User: What is the target, and where does the binder sit on it?

Target sequence: MFDRLRGRVLEAAEGRIVLDVGGVGFEVWVDDPAAFGPGEEATVYVHALFREDALALYGFARREARNMFRLLLAASGIGPKGAQAALRTYPPEKLALFILREDVAALRAIPGVGPKTARRLIVELKDRLKKAYGDRSAERPEAASPFGGAGRTPSDGRDAAGAAVADAVDALLVLGIPEGEARRAVEAVLQAGGEAGSTEALLRAALRQLDRTGRSPA

Starting binder: DEFEYFRELFREYAMENMQNGGDDELFNKFFAKMLRKMIKVYRIQRKAAKNKGKDGSKLSKEDRKEIRKLFREMSFEIFKYAAKKAQ

Here is the predicted structure of the unmutated complex.
Amino acid sequence: MFDRLRGRVLEAAEGRIVLDVGGVGFEVWVDDPAAFGPGEEATVYVHALFREDALALYGFARREARNMFRLLLAASGIGPKGAQAALRTYPPEKLALFILREDVAALRAIPGVGPKTARRLIVELKDRLKKAYGDRSAERPEAASPFGGAGRTPSDGRDAAGAAVADAVDALLVLGIPEGEARRAVEAVLQAGGEAGSTEALLRAALRQLDRTGRSPA
Amino acid sequence: DEFEYFRELFREYAMENMQNGGDDELFNKFFAKMLRKMIKVYRIQRKAAKNKGKDGSKLSKEDRKEIRKLFREMSFEIFKYAAKKAQ
Repeated sequence: MFDRLRGRVLEAAEGRIVLDVGGVGFEVWVDDPAAFGPGEEATVYVHALFREDALALYGFARREARNMFRLLLAASGIGPKGAQAALRTYPPEKLALFILREDVAALRAIPGVGPKTARRLIVELKDRLKKAYGDRSAERPEAASPFGGAGRTPSDGRDAAGAAVADAVDALLVLGIPEGEARRAVEAVLQAGGEAGSTEALLRAALRQLDRTGRSPA
Repeated sequence: DEFEYFRELFREYAMENMQNGGDDELFNKFFAKMLRKMIKVYRIQRKAAKNKGKDGSKLSKEDRKEIRKLFREMSFEIFKYAAKKAQ
């Protein structure tokens, strides 16, 4: 079965692209053709829907979106148009969250999904999602390698506090905080003697510091 | 853009991290994994941008594979967290 196509985008308009794969133009229906620039190379994860008189390829930039599309199609009363509408409304991670939480109201925000369809999605897909992702609580807690994980040098690990500071600064940069401001916020947390043992704690305290000064990201 | 999608998810979780005060062990384990992976993605992209110096800089094939792997792992952790939270 088709997993993905990789080729040059020849056309991108009106809910579809044409992908040149080795001289063959594949018509692929996509949620957002504007995400595919003509002339650029793309990898598209596909689902082929075979009908008696037609083949349709539905394409996604992410494997997780394609996999969710397949799950949605397995539910009664959802067709390809409904599944595309769902994925235009919510990314696959949020769809999964809403199904697992039985959030009928959030699912009804999808065009064409009423209360009955929303409940059907939950009933039919919740157990599939729980089975696929939910049962890792019994996994072993062994995280450290007995031989290779410690490294070979005696100085290994002595920079853990410095690494946490660098990581917290980089996390603030990811969030769009200017570098000078990010460094000052982390330094202020360290000067105050707060919990500095983890990147998460430094980030939490630094964000609170920035929020207190009226510098909400936004 | 896949990076911007995960960046926005990371922003949402970072705000939750700030608000919960560190008291939610399930969330904290989840967020630690997300944080480390997002930083790795950022550093790969930053290094590639600096090394090329131009708009035309492209991630190597190896870098693209690693970023896709990191995003797949982040997506898996989100699904797992959502499933555990729903219990």

Reply: The target is Hydrogenibacillus RuvA, a subunit of the Holliday junction branch migration complex. The site is mostly helical, with one patch around Glu93, Leu100 and Tyr133 and another around Asp170, Val174 and Arg204. The 87-residue minibinder meets it with three helices. All binding effects and structures described here are computed predictions, not laboratory measurements.

User: With that binder as the working design, what do Gly22→Trp and Ala82→Phe do?

Reply: They are expected to hurt and are dropped. In a binder loop, Trp22 settles against RuvA's Arg204 and Leu207, while Phe82 in helix 3 reaches beyond target Leu97 to Leu100 and Arg101. Helix 1, however, loses contacts with target Val174, Leu175 and Glu200, which may outweigh those gains.

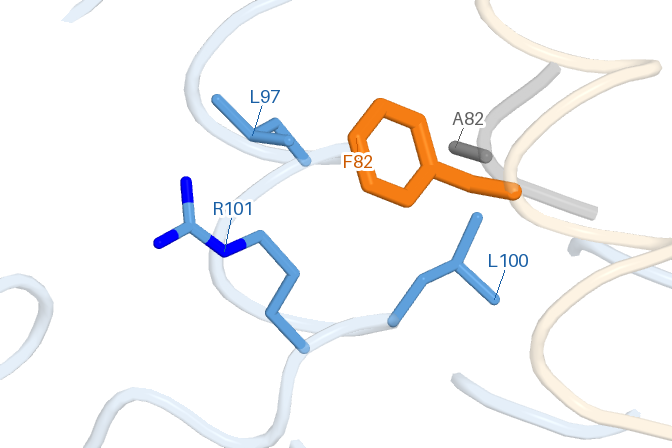
Ala82→Phe, with the old side chain gray, the new one orange, and target Leu97, Leu100 and Arg101 blue. Here and below, any dashes link polar atoms that lie close in one sampled model; some don't hold up in repeat predictions, and the text doesn't count them.

User: What about Arg11→Met with Arg64→Lys?

Reply: The predicted effect is neutral, so the working design stands. Met11 in helix 1 keeps arginine's contact with target Leu175 and adds Pro217 and Ala218. Binder position 64 has no lasting partner either way.

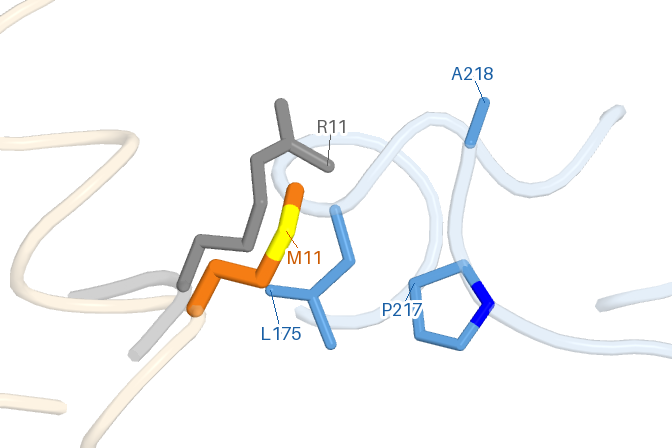
Arg11→Met beside target Leu175, Pro217 and Ala218.

User: And Asn17→Tyr with Phe76→Asp?

Reply: This mutant comes out about level in the prediction and is not kept. In helix 1, Tyr17 trades asparagine's hydrogen bond to the target's Glu200 backbone for packing against Glu200 and Arg204. Asp76 in helix 3 gives up the ring's contact with target Tyr133, so a gain and a loss may cancel.

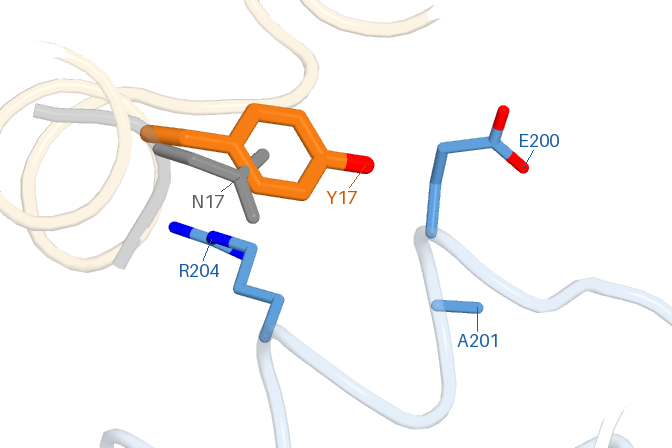
Asn17→Tyr near target Glu200, Ala201 and Arg204.

User: How do Tyr5→Phe and Leu35→Phe fare?

Reply: They are predicted to be harmless, but are not adopted. Without its hydroxyl, binder residue 5 loses a hydrogen bond to target Glu93, though the ring still rests there. Phe35 in helix 2 retains target Thr199 and Glu200 and adds Leu203.

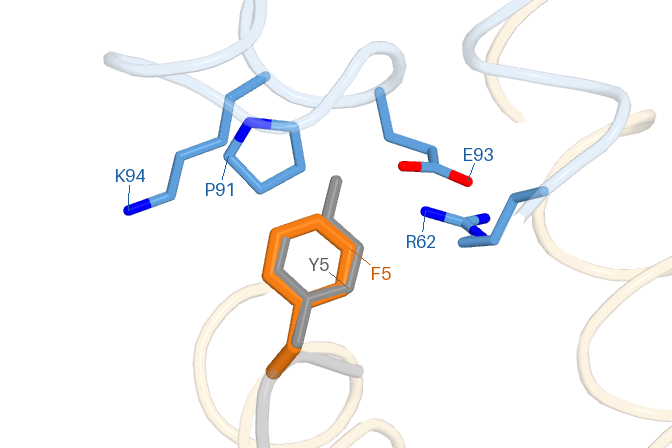
Tyr5→Phe among target Arg62, Pro91, Glu93 and Lys94.

User: What happens with Arg7→Met and Ser75→Ala?

Reply: The mutant is predicted to bind far worse and is discarded. Met7 still touches target Val174 but loses arginine's hydrogen bond to its backbone. Ala75 loses serine's hydrogen bond to target Glu93 and its contact with Glu64. Either polar link could be the important one.

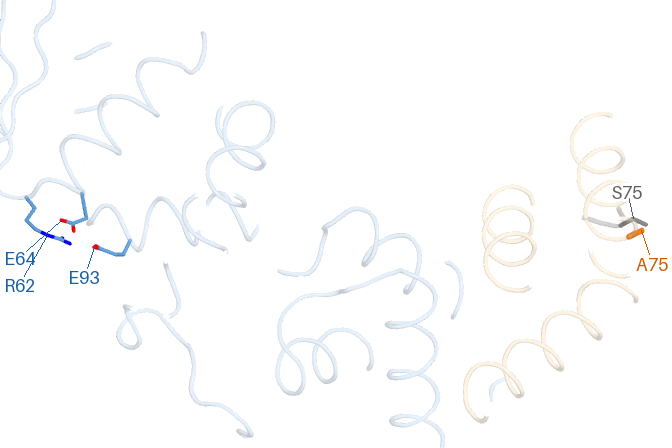
Ser75→Ala with target Arg62, Glu64 and Glu93.

User: And Arg11→Pro with Ile39→Arg?

Reply: The predicted effect is strongly negative, so neither stays. Arg11 lay against target Leu175, and Ile39 against Asp167 and Ala171. The mutant cannot be placed reliably, leaving its contacts unknown. Proline may disrupt helix 1, or arginine may fit poorly in isoleucine's place.

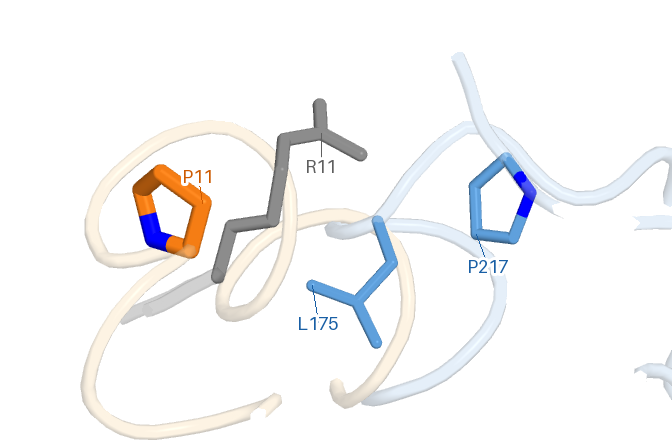
Arg11→Pro, overlaid on the earlier design's pose, near target Leu175 and Pro217.

User: What about Phe10→Met and Ile78→Tyr?

Reply: They come out far behind in the prediction and are rejected. Phe10 covered the target's hydrophobic Ala171, Val174 and Leu175, whereas methionine only grazes Leu175. Tyr78 adds a hydrogen bond to the target's Glu93 backbone, but the binder shifts, perhaps for lack of an aromatic anchor in helix 1.

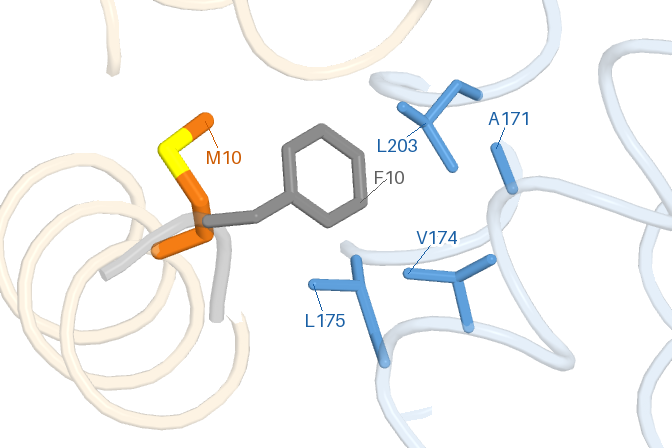
Phe10→Met beside target Ala171, Val174, Leu175 and Leu203.

User: How about Ala32→Asn with Ile39→Glu?

Reply: This helix 2 pair is predicted to be harmful and is left out. The binder moves: residue 32 leaves target Glu200 for Ser145, and residue 39 leaves Asp167 and Ala171 for Phe147 and Val174. The target's aspartates may repel the new glutamate.

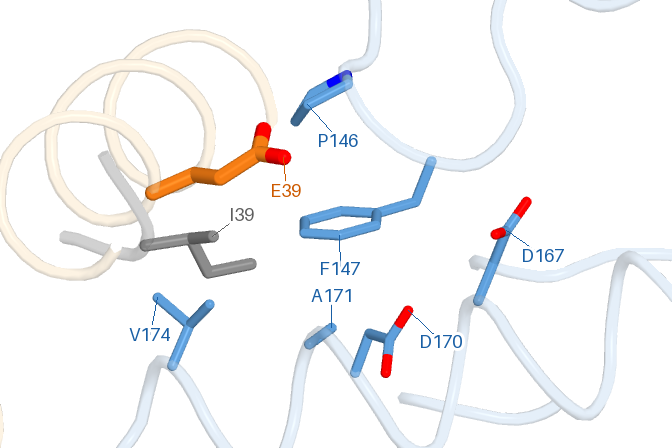
Ile39→Glu with target Phe147, Asp167, Asp170, Ala171 and Val174.

User: What do Met18→Gln and Tyr42→Lys do?

Reply: They are expected to hurt badly and are not retained. Met18 lay along target Leu207 and Arg208, but glutamine finds no stable partner. Tyr42 covered target Asp170, Leu173 and Val174, while lysine only brushes Val174. Lost nonpolar packing plausibly explains why the binder repositions.

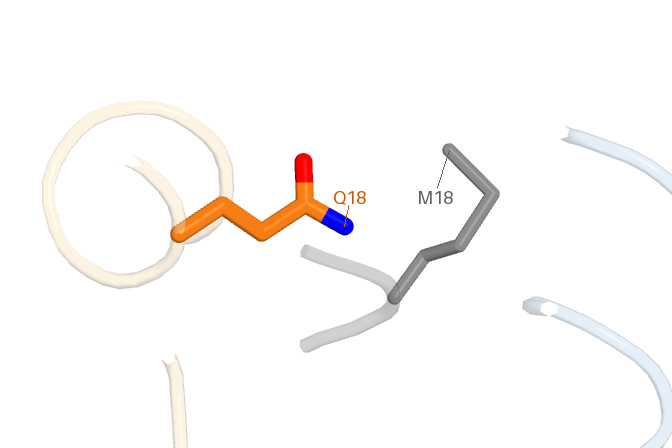
Met18→Gln, with the old binder overlaid on the new pose and no target residue close enough to draw.

User: And Tyr5→Arg with Ala32→Glu?

Reply: That mutant is predicted to bind worse and is set aside. Residue 5 loses target Arg62, Pro91 and Glu93, residue 32 loses Glu200, and the binder shifts. Each new charge might be repelled by a like charge among those former partners.

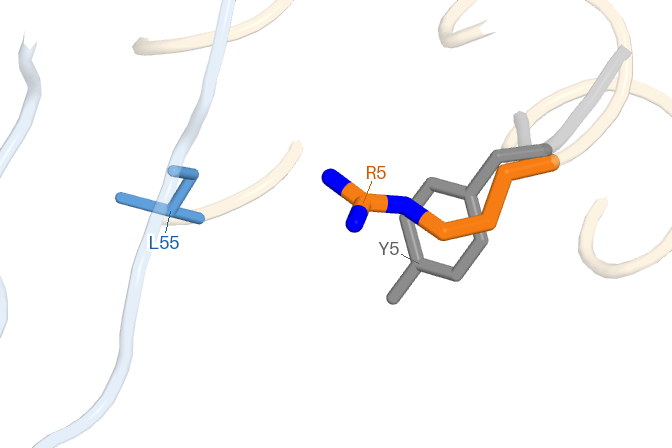
Tyr5→Arg near target Leu55, with the old binder overlaid on the new pose.

User: What about Phe31→Arg and Phe79→His?

Reply: The predicted effect is negative, so both phenylalanines stay. Phe31 touched target Glu200 and Leu203, whereas arginine brings a positive charge near target Arg204. His79 hydrogen-bonds to target Tyr133 but loses Glu64 and Pro92. Repulsion and thinner packing could both contribute.

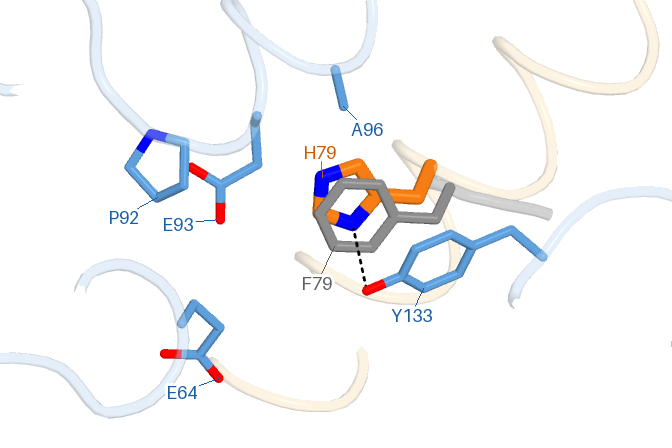
Phe79→His among target Glu64, Pro92, Glu93, Ala96 and Tyr133.

User: How does Asn17→Tyr fare with Ala86→Leu?

Reply: The pair is expected to help, and both enter the working design. At the end of helix 3, alanine touched only target Leu100; leucine also reaches Lys126, Leu129 and Lys130. Tyr17 again lies against target Glu200 and Arg204. Leucine's nonpolar reach is a plausible cause, though neither substitution appears alone.

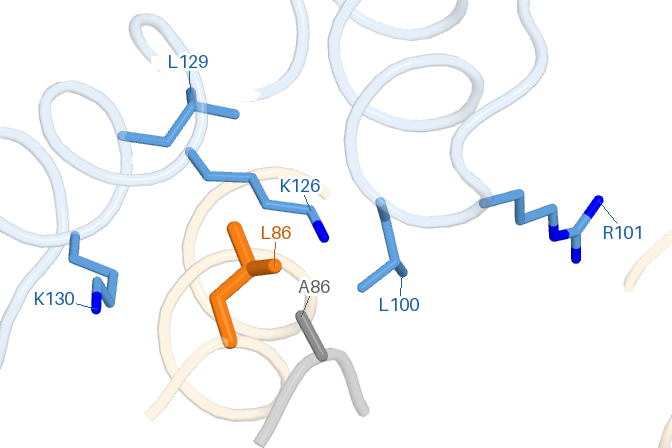
Ala86→Leu beside target Leu100, Arg101, Lys126, Leu129 and Lys130.

User: And Met15→Phe with Phe76→Ser?

Reply: Little change is predicted against the updated working design, and neither is kept. Residue 15 loses target Leu207, and residue 76 loses its current partners, Ala138, Glu139 and Arg140. Those contacts appear dispensable.

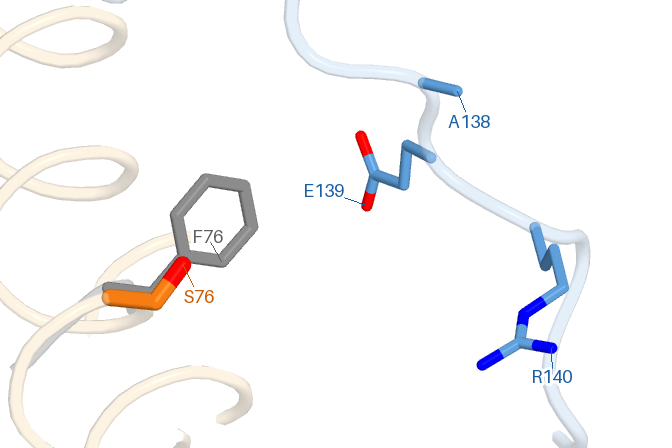
Phe76→Ser near target Ala138, Glu139 and Arg140.

User: What happens with Leu9→Arg and Tyr17→Glu?

Reply: They are predicted to be very harmful and are dropped. Glu17 forms a salt bridge with target Arg204 but loses tyrosine's packing against Glu200. Arg9 abandons leucine's contact with target Lys94, and the binder shifts. Like charges could be responsible at either position.

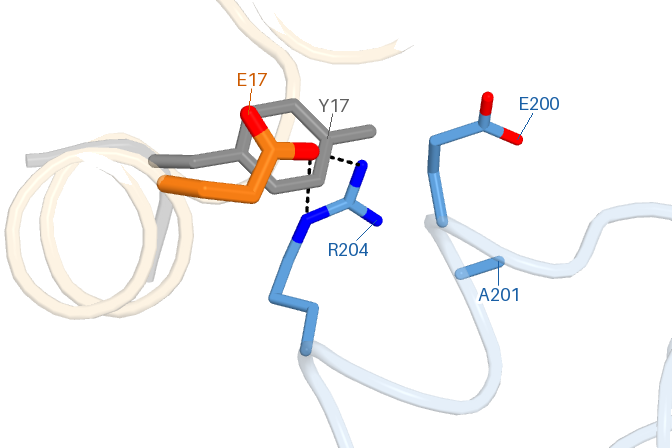
Tyr17→Glu with target Glu200, Ala201 and Arg204.

User: How about Phe6→Met and Tyr13→Ser?

Reply: The prediction is about even, leaving the working design unchanged. Either side chain at position 6 merely skims target Arg62 and Glu93, and Ser13 loses only a glancing contact with target Leu97. Both helix 1 positions look peripheral.

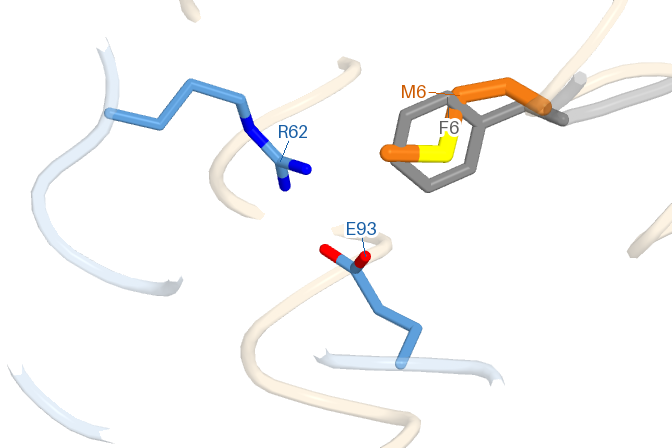
Phe6→Met near target Arg62 and Glu93.

User: What do Glu2→Met and Ala82→Val do?

Reply: They come out ahead in the prediction and join the working design. Glu2 had only grazed target Arg62, and Ala82 target Leu100. Now methionine rests against Arg62 and valine against Ala96 and Leu100. Closer packing at either position may outweigh binder Glu12's lost salt bridge with target Lys94.

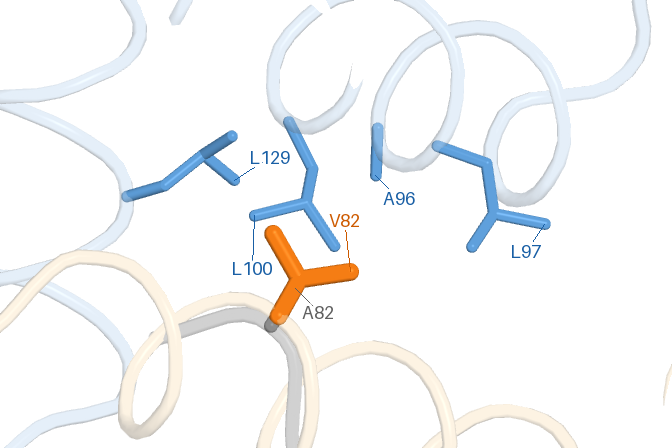
Ala82→Val among target Ala96, Leu97, Leu100 and Leu129.

User: And Met18→Lys with Ile78→Val?

Reply: They are predicted to be harmless but no improvement, so neither is carried forward. Lys18 preserves methionine's packing, presumably through its long carbon chain, and adds a salt bridge to target Asp211 and a hydrogen bond to Ser216. Val78 retains target Glu93 and Leu97. The added bonds bring no evident net gain.

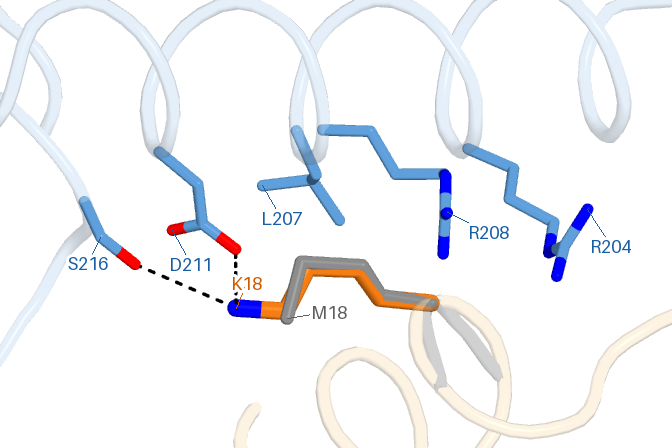
Met18→Lys beside target Arg204, Leu207, Arg208, Asp211 and Ser216.

User: Which design is best overall?

Reply: The one carrying Glu2→Met, Asn17→Tyr, Ala82→Val and Ala86→Leu, which is predicted to bind far better than the start.

Its sequence: DMFEYFRELFREYAMEYMQNGGDDELFNKFFAKMLRKMIKVYRIQRKAAKNKGKDGSKLSKEDRKEIRKLFREMSFEIFKYVAKKLQ

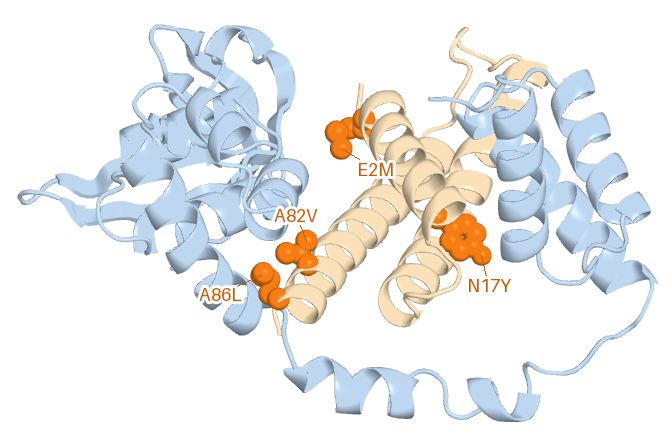
The final complex, with RuvA pale blue, the binder pale orange and the substituted side chains as orange spheres.

User: What does this target want from a binder?

Reply: The predictions favor broad nonpolar packing backed by hydrogen bonds, though paired substitutions leave individual roles uncertain. On the binder, that means aromatic rings at 5, 10, 17, 31, 42 and 79, aliphatic side chains at 9, 39, 82 and 86, methionine at 2, a small residue at 32, and methionine or lysine at 18. Binder Arg7 and Ser75 supply hydrogen bonds, while Arg43 and Arg46, never varied, pair with target aspartates. Positions 6, 13, 15 and 76 look tolerant.

The predictions argue against proline within helix 1, new charges at binder positions 5, 9, 17, 31, 32, 39 and 42, and added bulk that gains local contacts at the expense of established ones.